# Shaping a minibinder against octanoyltransferase

The target is an octanoyltransferase from Alphaproteobacteria.

Target sequence: MVLNWKNEEKIIPYNSAIKIMEQTVRNIRNQSSSELIWLLEHPSIYTCGTSYKKSDILNITEVPIVETGRGGQITYHGPGQRIIYVMLNLNERHKDIKRYVKCLENWMIDSLKIIGLASYTCKDRIGIWVNTPKGEAKIGAIGIRISHWVTYHGISININPNLKYYKNIIACGLKEFPITSLEELGINIKAKEFDKIIKTTAKNYF

Starting minibinder, 78 residues: QEDPLDDQAESVLAFMADFYDPEEVARAREAILRLRRNGTVWTYGPFVVRPDPDDPDAFDVWTFDDFWPLDDFDDFNR

This is the structural model for those sequences.
């Protein structure tokens, strides 16, 4: 198996990325492309899962709101949130969704530890969590899709997005738990440095 | 290949067992089995299972960690 990496320096539109991932997954399934980990960021967008409620939209802004086919409720993507799309062929690895999600979680926990931030997962709340002076906060999200045991989508980590965009929505009923970023926690790291750490720690997982 | 529920769907159910009661997981299994006949989408919290548009014998599986509120799930069958 060959695992390729693609690090984007420019912002990639959400719908364009979806199309590229879908084609990449088909090509991996047909064995005409290698596996890919794709690091990028999106323009500001709110994406709605199948369980979202219109009451979760608190303020209407110029940021597009797009209904999707994923589960869950509404969330935000935008500049400063690093996206890690992971396209692996689990037919050649381990055909176990729970194991795969745990692998992604531990990969991020190890990477954040190198950056100097202790993080963790919870049994009742998927995502990457940290302790802050104000309590527990979510710093990363995990969402995956699997077709014929080929994965896509993946992980988001908040490096330095404008967290005010989260105030326009009730993100998925997390009324008790705020969203944070590396920058809010006093860690100022650029996407390029973040990407290097992600790639180095990946060797323990992939 | 003759299994009424493919191994991706079985893996979703195994993952659901970390979050939901065995009775809920059993109901999810029954609902997913009906998707092969109905061609619809099953969702429950962060989990989505749908017929694969390119393979009628397979399921396309999506899970997202957006959240799972413990007090109210409004899942959809279709």
């Amino acid at each position: 198996m060959v695992l390729n990496w693609k690090n984007e320096e420019k912002i990639i539109p959400y719908n364009s990325a979806i199309k590229i991932m879908e084609q990449t997954v088909r090509n991996i399934r047909n064995q005409s492309s290698s596996e890919l980990i794709w690091l990028l960021e999106h323009p500001s967008i709110y994406t709605c899962g199948t369980s979202y409620k219109k009451s979760d939209i608190l303020n209407i802004t110029e940021v597009p709101i797009v209904e999707t086919g994923r589960g869950g409720q509404i969330t935000y993507h935008g500049p400063g949130q690093r996206i890690i799309y992971v396209m692996l062929n689990l037919n050649e690895r381990h055909k176990d969704i729970k194991r795969y999600v745990k692998c992604l979680e531990n990969w991020m926990i190890d990477s954040l530890k190198i950056i100097g931030l202790a993080s963790y997962t919870c049994k009742d709340r998927i995502g990457i969590w940290v302790n802050t002076p104000k309590g527990e906060a979510k710093i990363g999200a995990i969402g995956i899709r699997i077709s014929h045991w080929v994965t896509y989508h993946g992980i988001s980590i908040n490096i330095n997005p404008n967290l005010k965009y989260y105030k326009n929505i009730i993100a998925c009923g997390l009324k008790e738990f705020p969203i944070t970023s590396l920058e809010e926690l006093g860690i100022n790291i650029k996407a390029k440095e973040f990407d290097k750490i992600i790639k180095t720690t990946a060797k323990n997982y992939f | 290949q003759e299994d009424p529920l493919d191994d991706q769907a079985e893996s979703v159910l195994a993952f659901m067992a970390d979050f939901y009661d065995p009775e809920e997981v059993a109901r999810a299994r029954e609902a997913i089995l009906r998707l092969r006949r109905n061609g619809t989408v099953w969702t429950y919290g962060p989990f989505v299972v749908r017929p694969d548009p390119d393979d009628p014998d397979a399921f396309d599986v999506w899970t997202f960690d957006d959240f799972w509120p413990l007090d109210d799930f409004d899942d959809f069958n279709r």

Every structure and outcome here is a computed prediction, not an experimental measurement.

## The third strand and the loop beyond it

The first trial makes F64R in the binder's third strand, where F64 rests against the target's R70, T75 and G143. Is this variant predicted to be the better binder? No, it is comparable, and the starting design remains the incumbent, the best design so far.

The arginine hydrogen-bonds to target S51 and lies against G71 and G72. Next door, binder D65 loses contacts with target I126, G127 and I142, so gains and losses may cancel.

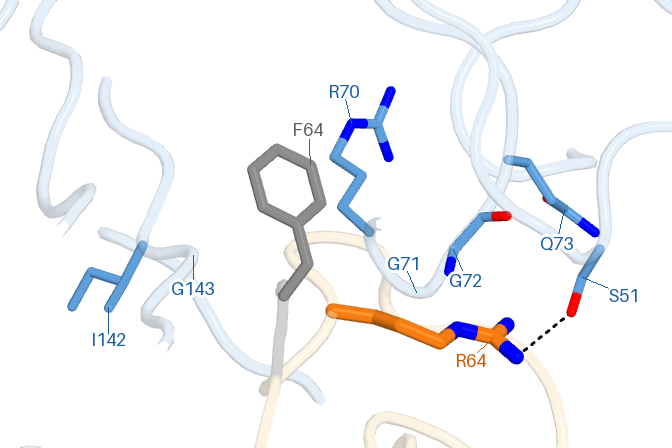
F64R near target S51, R70 and G72, with the old side chain gray, the new one orange and target residues blue. These views use one predicted model apiece and draw its polar contacts as dashes; the text follows the consensus of the predictions, so the two can differ.

Binder T63 pairs backbones with target I144, while F67, in the following loop, touches target G72, Q73, C172 and L174. What happens when the binder carries T63I/F67P? Predicted binding improves greatly, and both changes enter the incumbent.

I63 keeps the pairing, and P67 retains target C172 and L174. Isoleucine plausibly suits the nonpolar I144 better, and proline may stiffen the loop, but neither change can be credited separately.

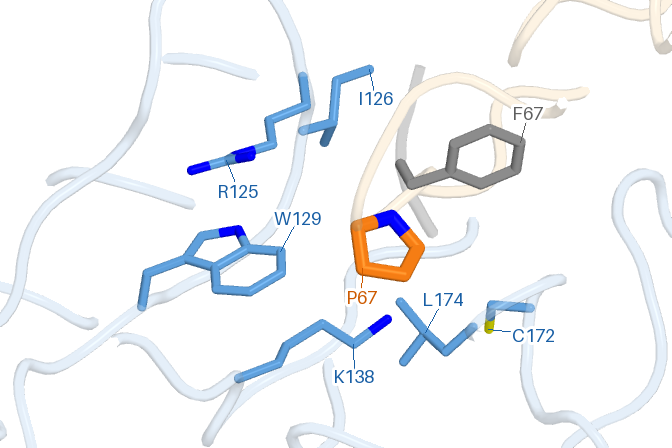
F67P near target C172 and L174, with the old binder overlaid on the new pose.

## The first helix and its neighbours

F15L/P67V alters both the helix residue F15, which lies against target I97, K98 and V101, and the proline beside target C172 and L174. Where does it land relative to the incumbent? The prediction puts it below.

L15 reaches only target K98. V67 touches target R125 and L174 and forms a backbone hydrogen bond with C172. Reduced nonpolar coverage or a looser loop could be responsible.

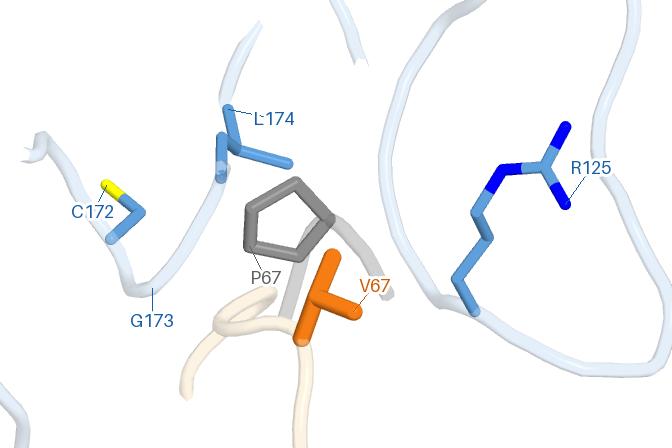
P67V near target R125, C172 and L174, with the old binder superimposed on the new pose.

F15Q/V61A replaces the same phenylalanine along with V61, a third-strand residue that touches target I97 and pairs backbones with I146. Does this undermine what the incumbent does well? Yes, predicted binding suffers badly.

No reliable bound structure emerges, so the new contacts are unknown. Both changes remove nonpolar surface near target I97, a possible cause.

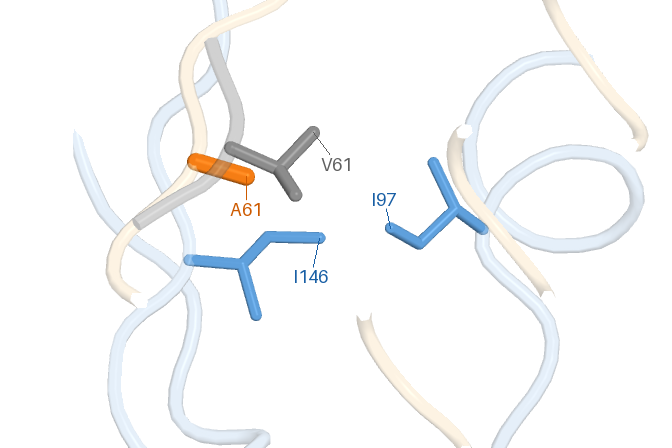
V61A beside target I97 and I146.

Binder D7 forms a salt bridge with target K95 and a hydrogen bond with W149. What effect does D7N/F15L, which also removes the ring beside target I97, K98 and V101, have on affinity? Predicted affinity decreases.

N7 still touches target W149 but loses those polar links, and L15 again meets only K98. Suspicion falls on the recurring leucine, although the lost salt bridge could also matter.

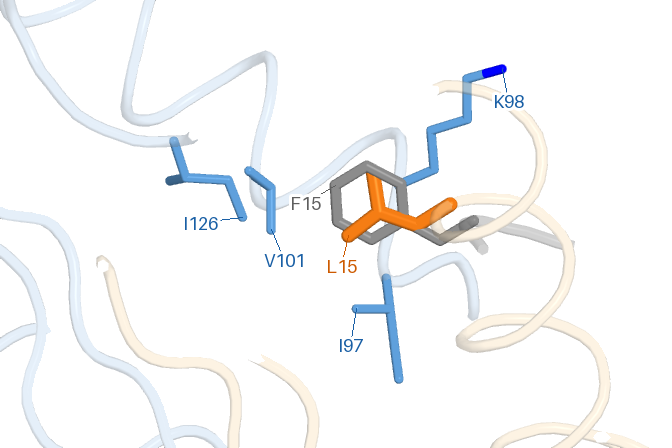
F15L among target I97, K98 and V101.

## Along the loop and strand

Binder L70 sits in a loop with no persistent target contact. How does L70I alter recognition? Modelled recognition is essentially unchanged, and the incumbent keeps leucine.

Isoleucine finds no steady partner either, which may explain the tolerance. New contacts elsewhere, including binder D66 with target Q73, bring no evident benefit.

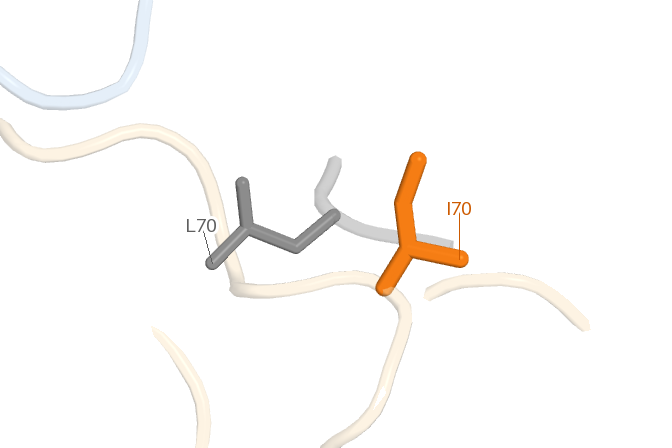
L70I, with the old binder overlaid on the new pose and no target residue close enough to draw.

In the same loop, D65 forms a salt bridge with target K138, touches I126 and A141, and bonds backbone to backbone with I142. Is D65N predicted to bind better? No, about equally, so aspartate stays.

Asparagine gives up the salt bridge but keeps the backbone link and adds a hydrogen bond to the backbone of target I126. A neutral polar group apparently serves here too.

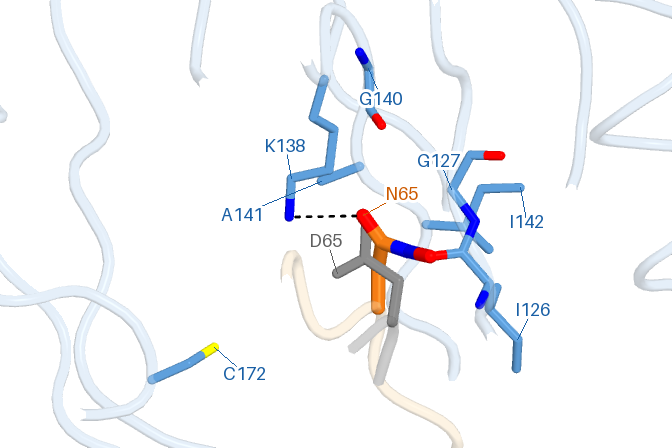
D65N among target I126, K138, A141 and I142.

V61A now appears alone, trimming the valine that touches target I97 and pairs with I146. What happens to binding? It is predicted to deteriorate sharply.

The backbone pairing survives, but alanine no longer reaches I97, and a new contact there from binder I63 does not rescue the design. Valine probably supplies both nonpolar filling and a preference for strand geometry. This change alone could account for the earlier F15Q/V61A result.

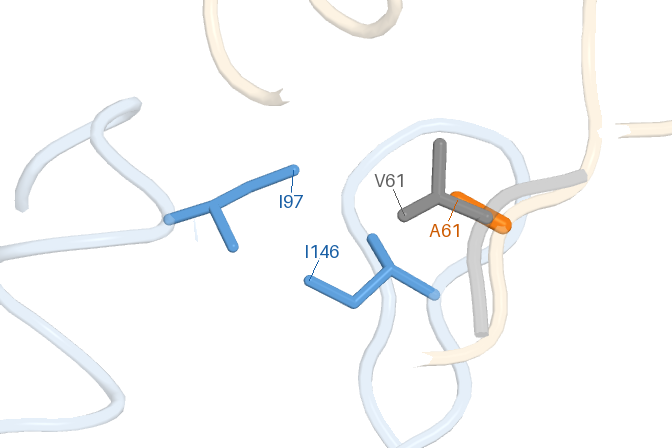
The lone V61A change beside target I97 and I146.

## Where helix and strand meet the target

F15W/D65I enlarges the ring facing target I97, K98 and V101 and replaces the aspartate paired with target K138. Where does this variant land? Far below the incumbent in predicted binding.

W15 keeps the same partners. I65 touches target V101, I126 and I142, retaining its backbone bond but no salt bridge. Since D65N is tolerated, lost charge alone seems an unlikely explanation. Tryptophan may be too bulky, or isoleucine may sit poorly beside polar backbone groups.

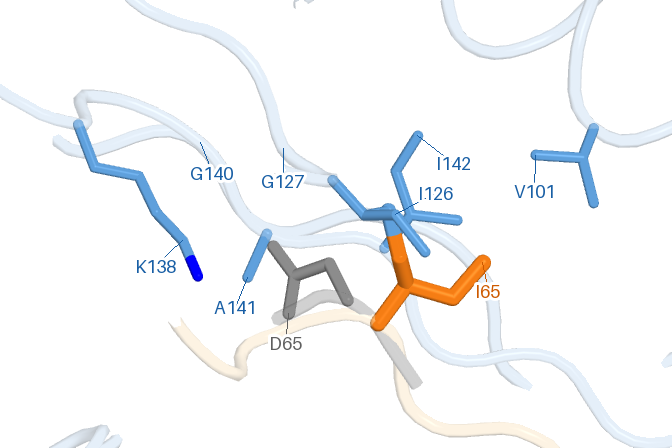
D65I among target V101, I126, K138 and I142.

On the third strand, W62 lies against target G69, R70 and R145. Does W62Q undermine the incumbent's fit? No, it is predicted to keep pace, though it is not adopted.

Glutamine still touches both arginines and hydrogen-bonds to the backbone of target G71. That may offset losing the ring and the salt bridge between binder D60 and target R145.

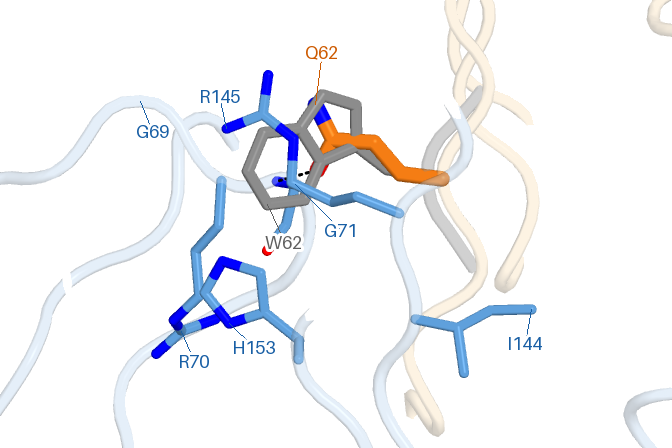
W62Q near target R70, G71 and R145.

From the first helix, Q8 hydrogen-bonds to the target backbone at I146, H148 and W149. What does Q8R do to affinity? Computed affinity falls steeply.

Arginine touches those residues but makes none of the hydrogen bonds. The site likely needs glutamine's compact amide, which both donates and accepts hydrogen bonds, whereas the longer arginine side chain only donates.

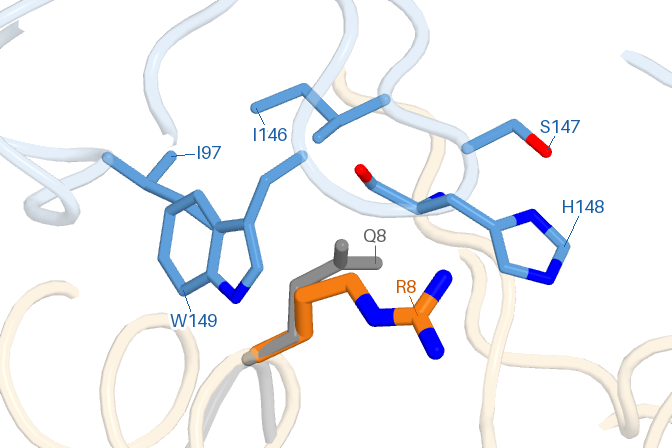
Q8R beside target I146, H148 and W149.

In the incumbent, F64 contacts target R70, G71 and G143. How does F64H alter the way the binder recognises the target? The prediction shows no clear difference, so phenylalanine remains.

Histidine settles against target G71 and G72, much as arginine does. This glycine-rich patch seems to accept quite different side chains.

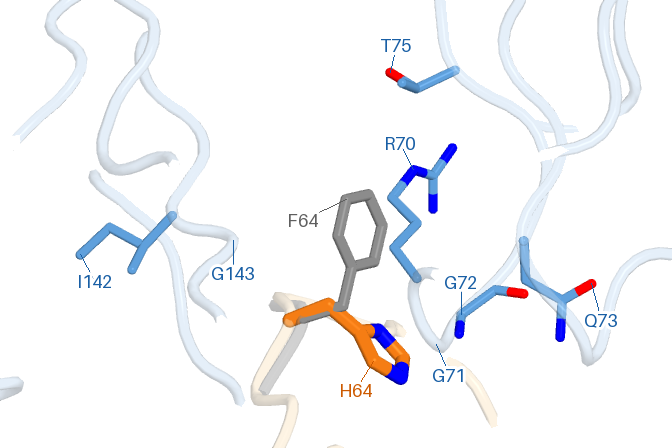
F64H near target R70, G71, G72 and G143.

## The far end of the first helix

F15I/L70I combines a swap at the loop position lacking steady contacts with removal of the ring against target I97, K98 and V101. Is this predicted to be the better binder? No, it is far worse.

I15 keeps target I97 and K98 but misses V101, while I70 remains unengaged. Because L70I alone is neutral, F15I is the likely cause. Isoleucine has less reach than phenylalanine, and its branching near the backbone may suit this helix poorly.

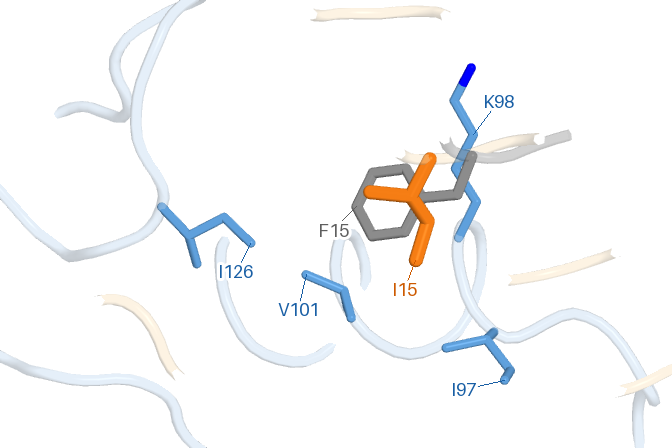
F15I among target I97, K98 and V101.

One helical turn along, binder F19 touches target I126. What happens to binding with F19Y? It is expected to stay level, and the incumbent stands.

Tyrosine contacts target K123 instead, and its added hydroxyl finds no hydrogen bond with the target, perhaps explaining the lack of gain.

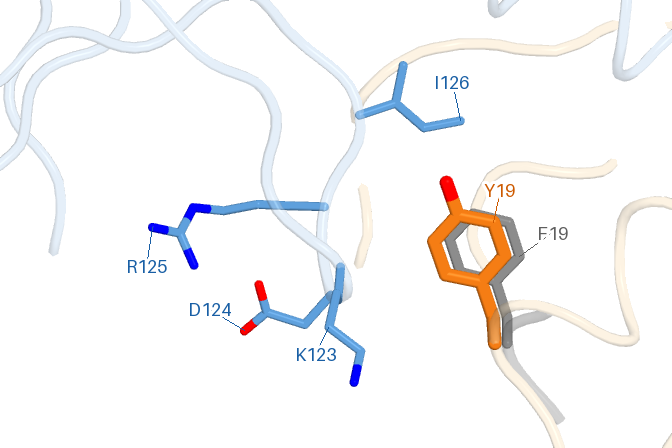
F19Y near target K123 and I126.

F19L replaces that same ring beside target I126 with a smaller nonpolar side chain. Where does it land relative to the incumbent? Above it in predicted binding, so the change is carried forward.

Leucine also switches to target K123. Tyrosine makes that switch without benefit, so the contacts do not explain the gain. Leucine's smaller size or preference for helices may contribute.

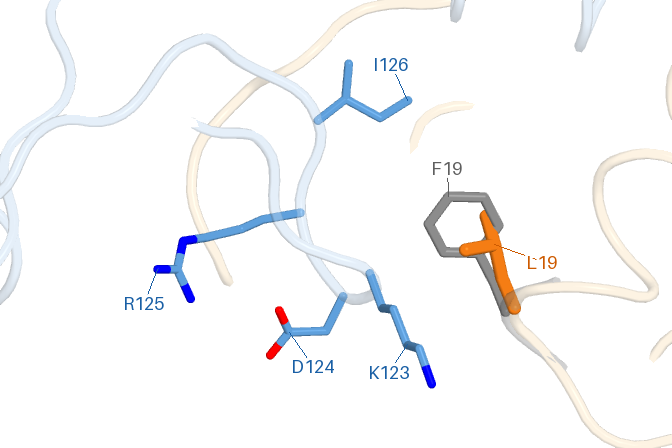
F19L near target K123 and I126.

## What this target wants

The best design overall carries F19L/T63I/F67P. It is predicted to bind far better than the start, with a confidently modelled interface.

Final sequence: QEDPLDDQAESVLAFMADLYDPEEVARAREAILRLRRNGTVWTYGPFVVRPDPDDPDAFDVWIFDDPWPLDDFDDFNR

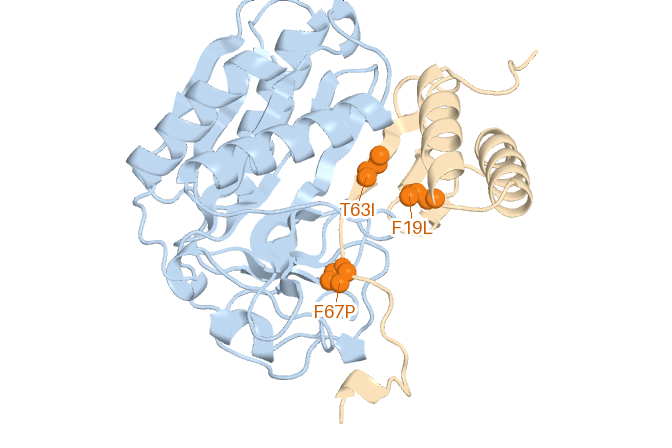
The final complex, with the target pale blue, the binder pale orange and the side chains changed by F19L/T63I/F67P as orange spheres.

The predictions favor a binder strand that pairs with target I144 and I146, with valine at binder position 61 reaching target I97. On the binder's helix, they favor glutamine at 8 for bonding to the target backbone, phenylalanine at 15 to span target I97, K98 and V101, and leucine over an aromatic ring at 19. Binder I63 and P67 are supported as a pair.

Binder position 65 accepts aspartate or asparagine, both small and polar, and positions 62, 64 and 70 tolerate the alternatives tried. The clearest changes to avoid are V61A, Q8R and F15I. Other replacements for F15, along with D7N, D65I and P67V, appear only in losing combinations, so their individual costs remain uncertain.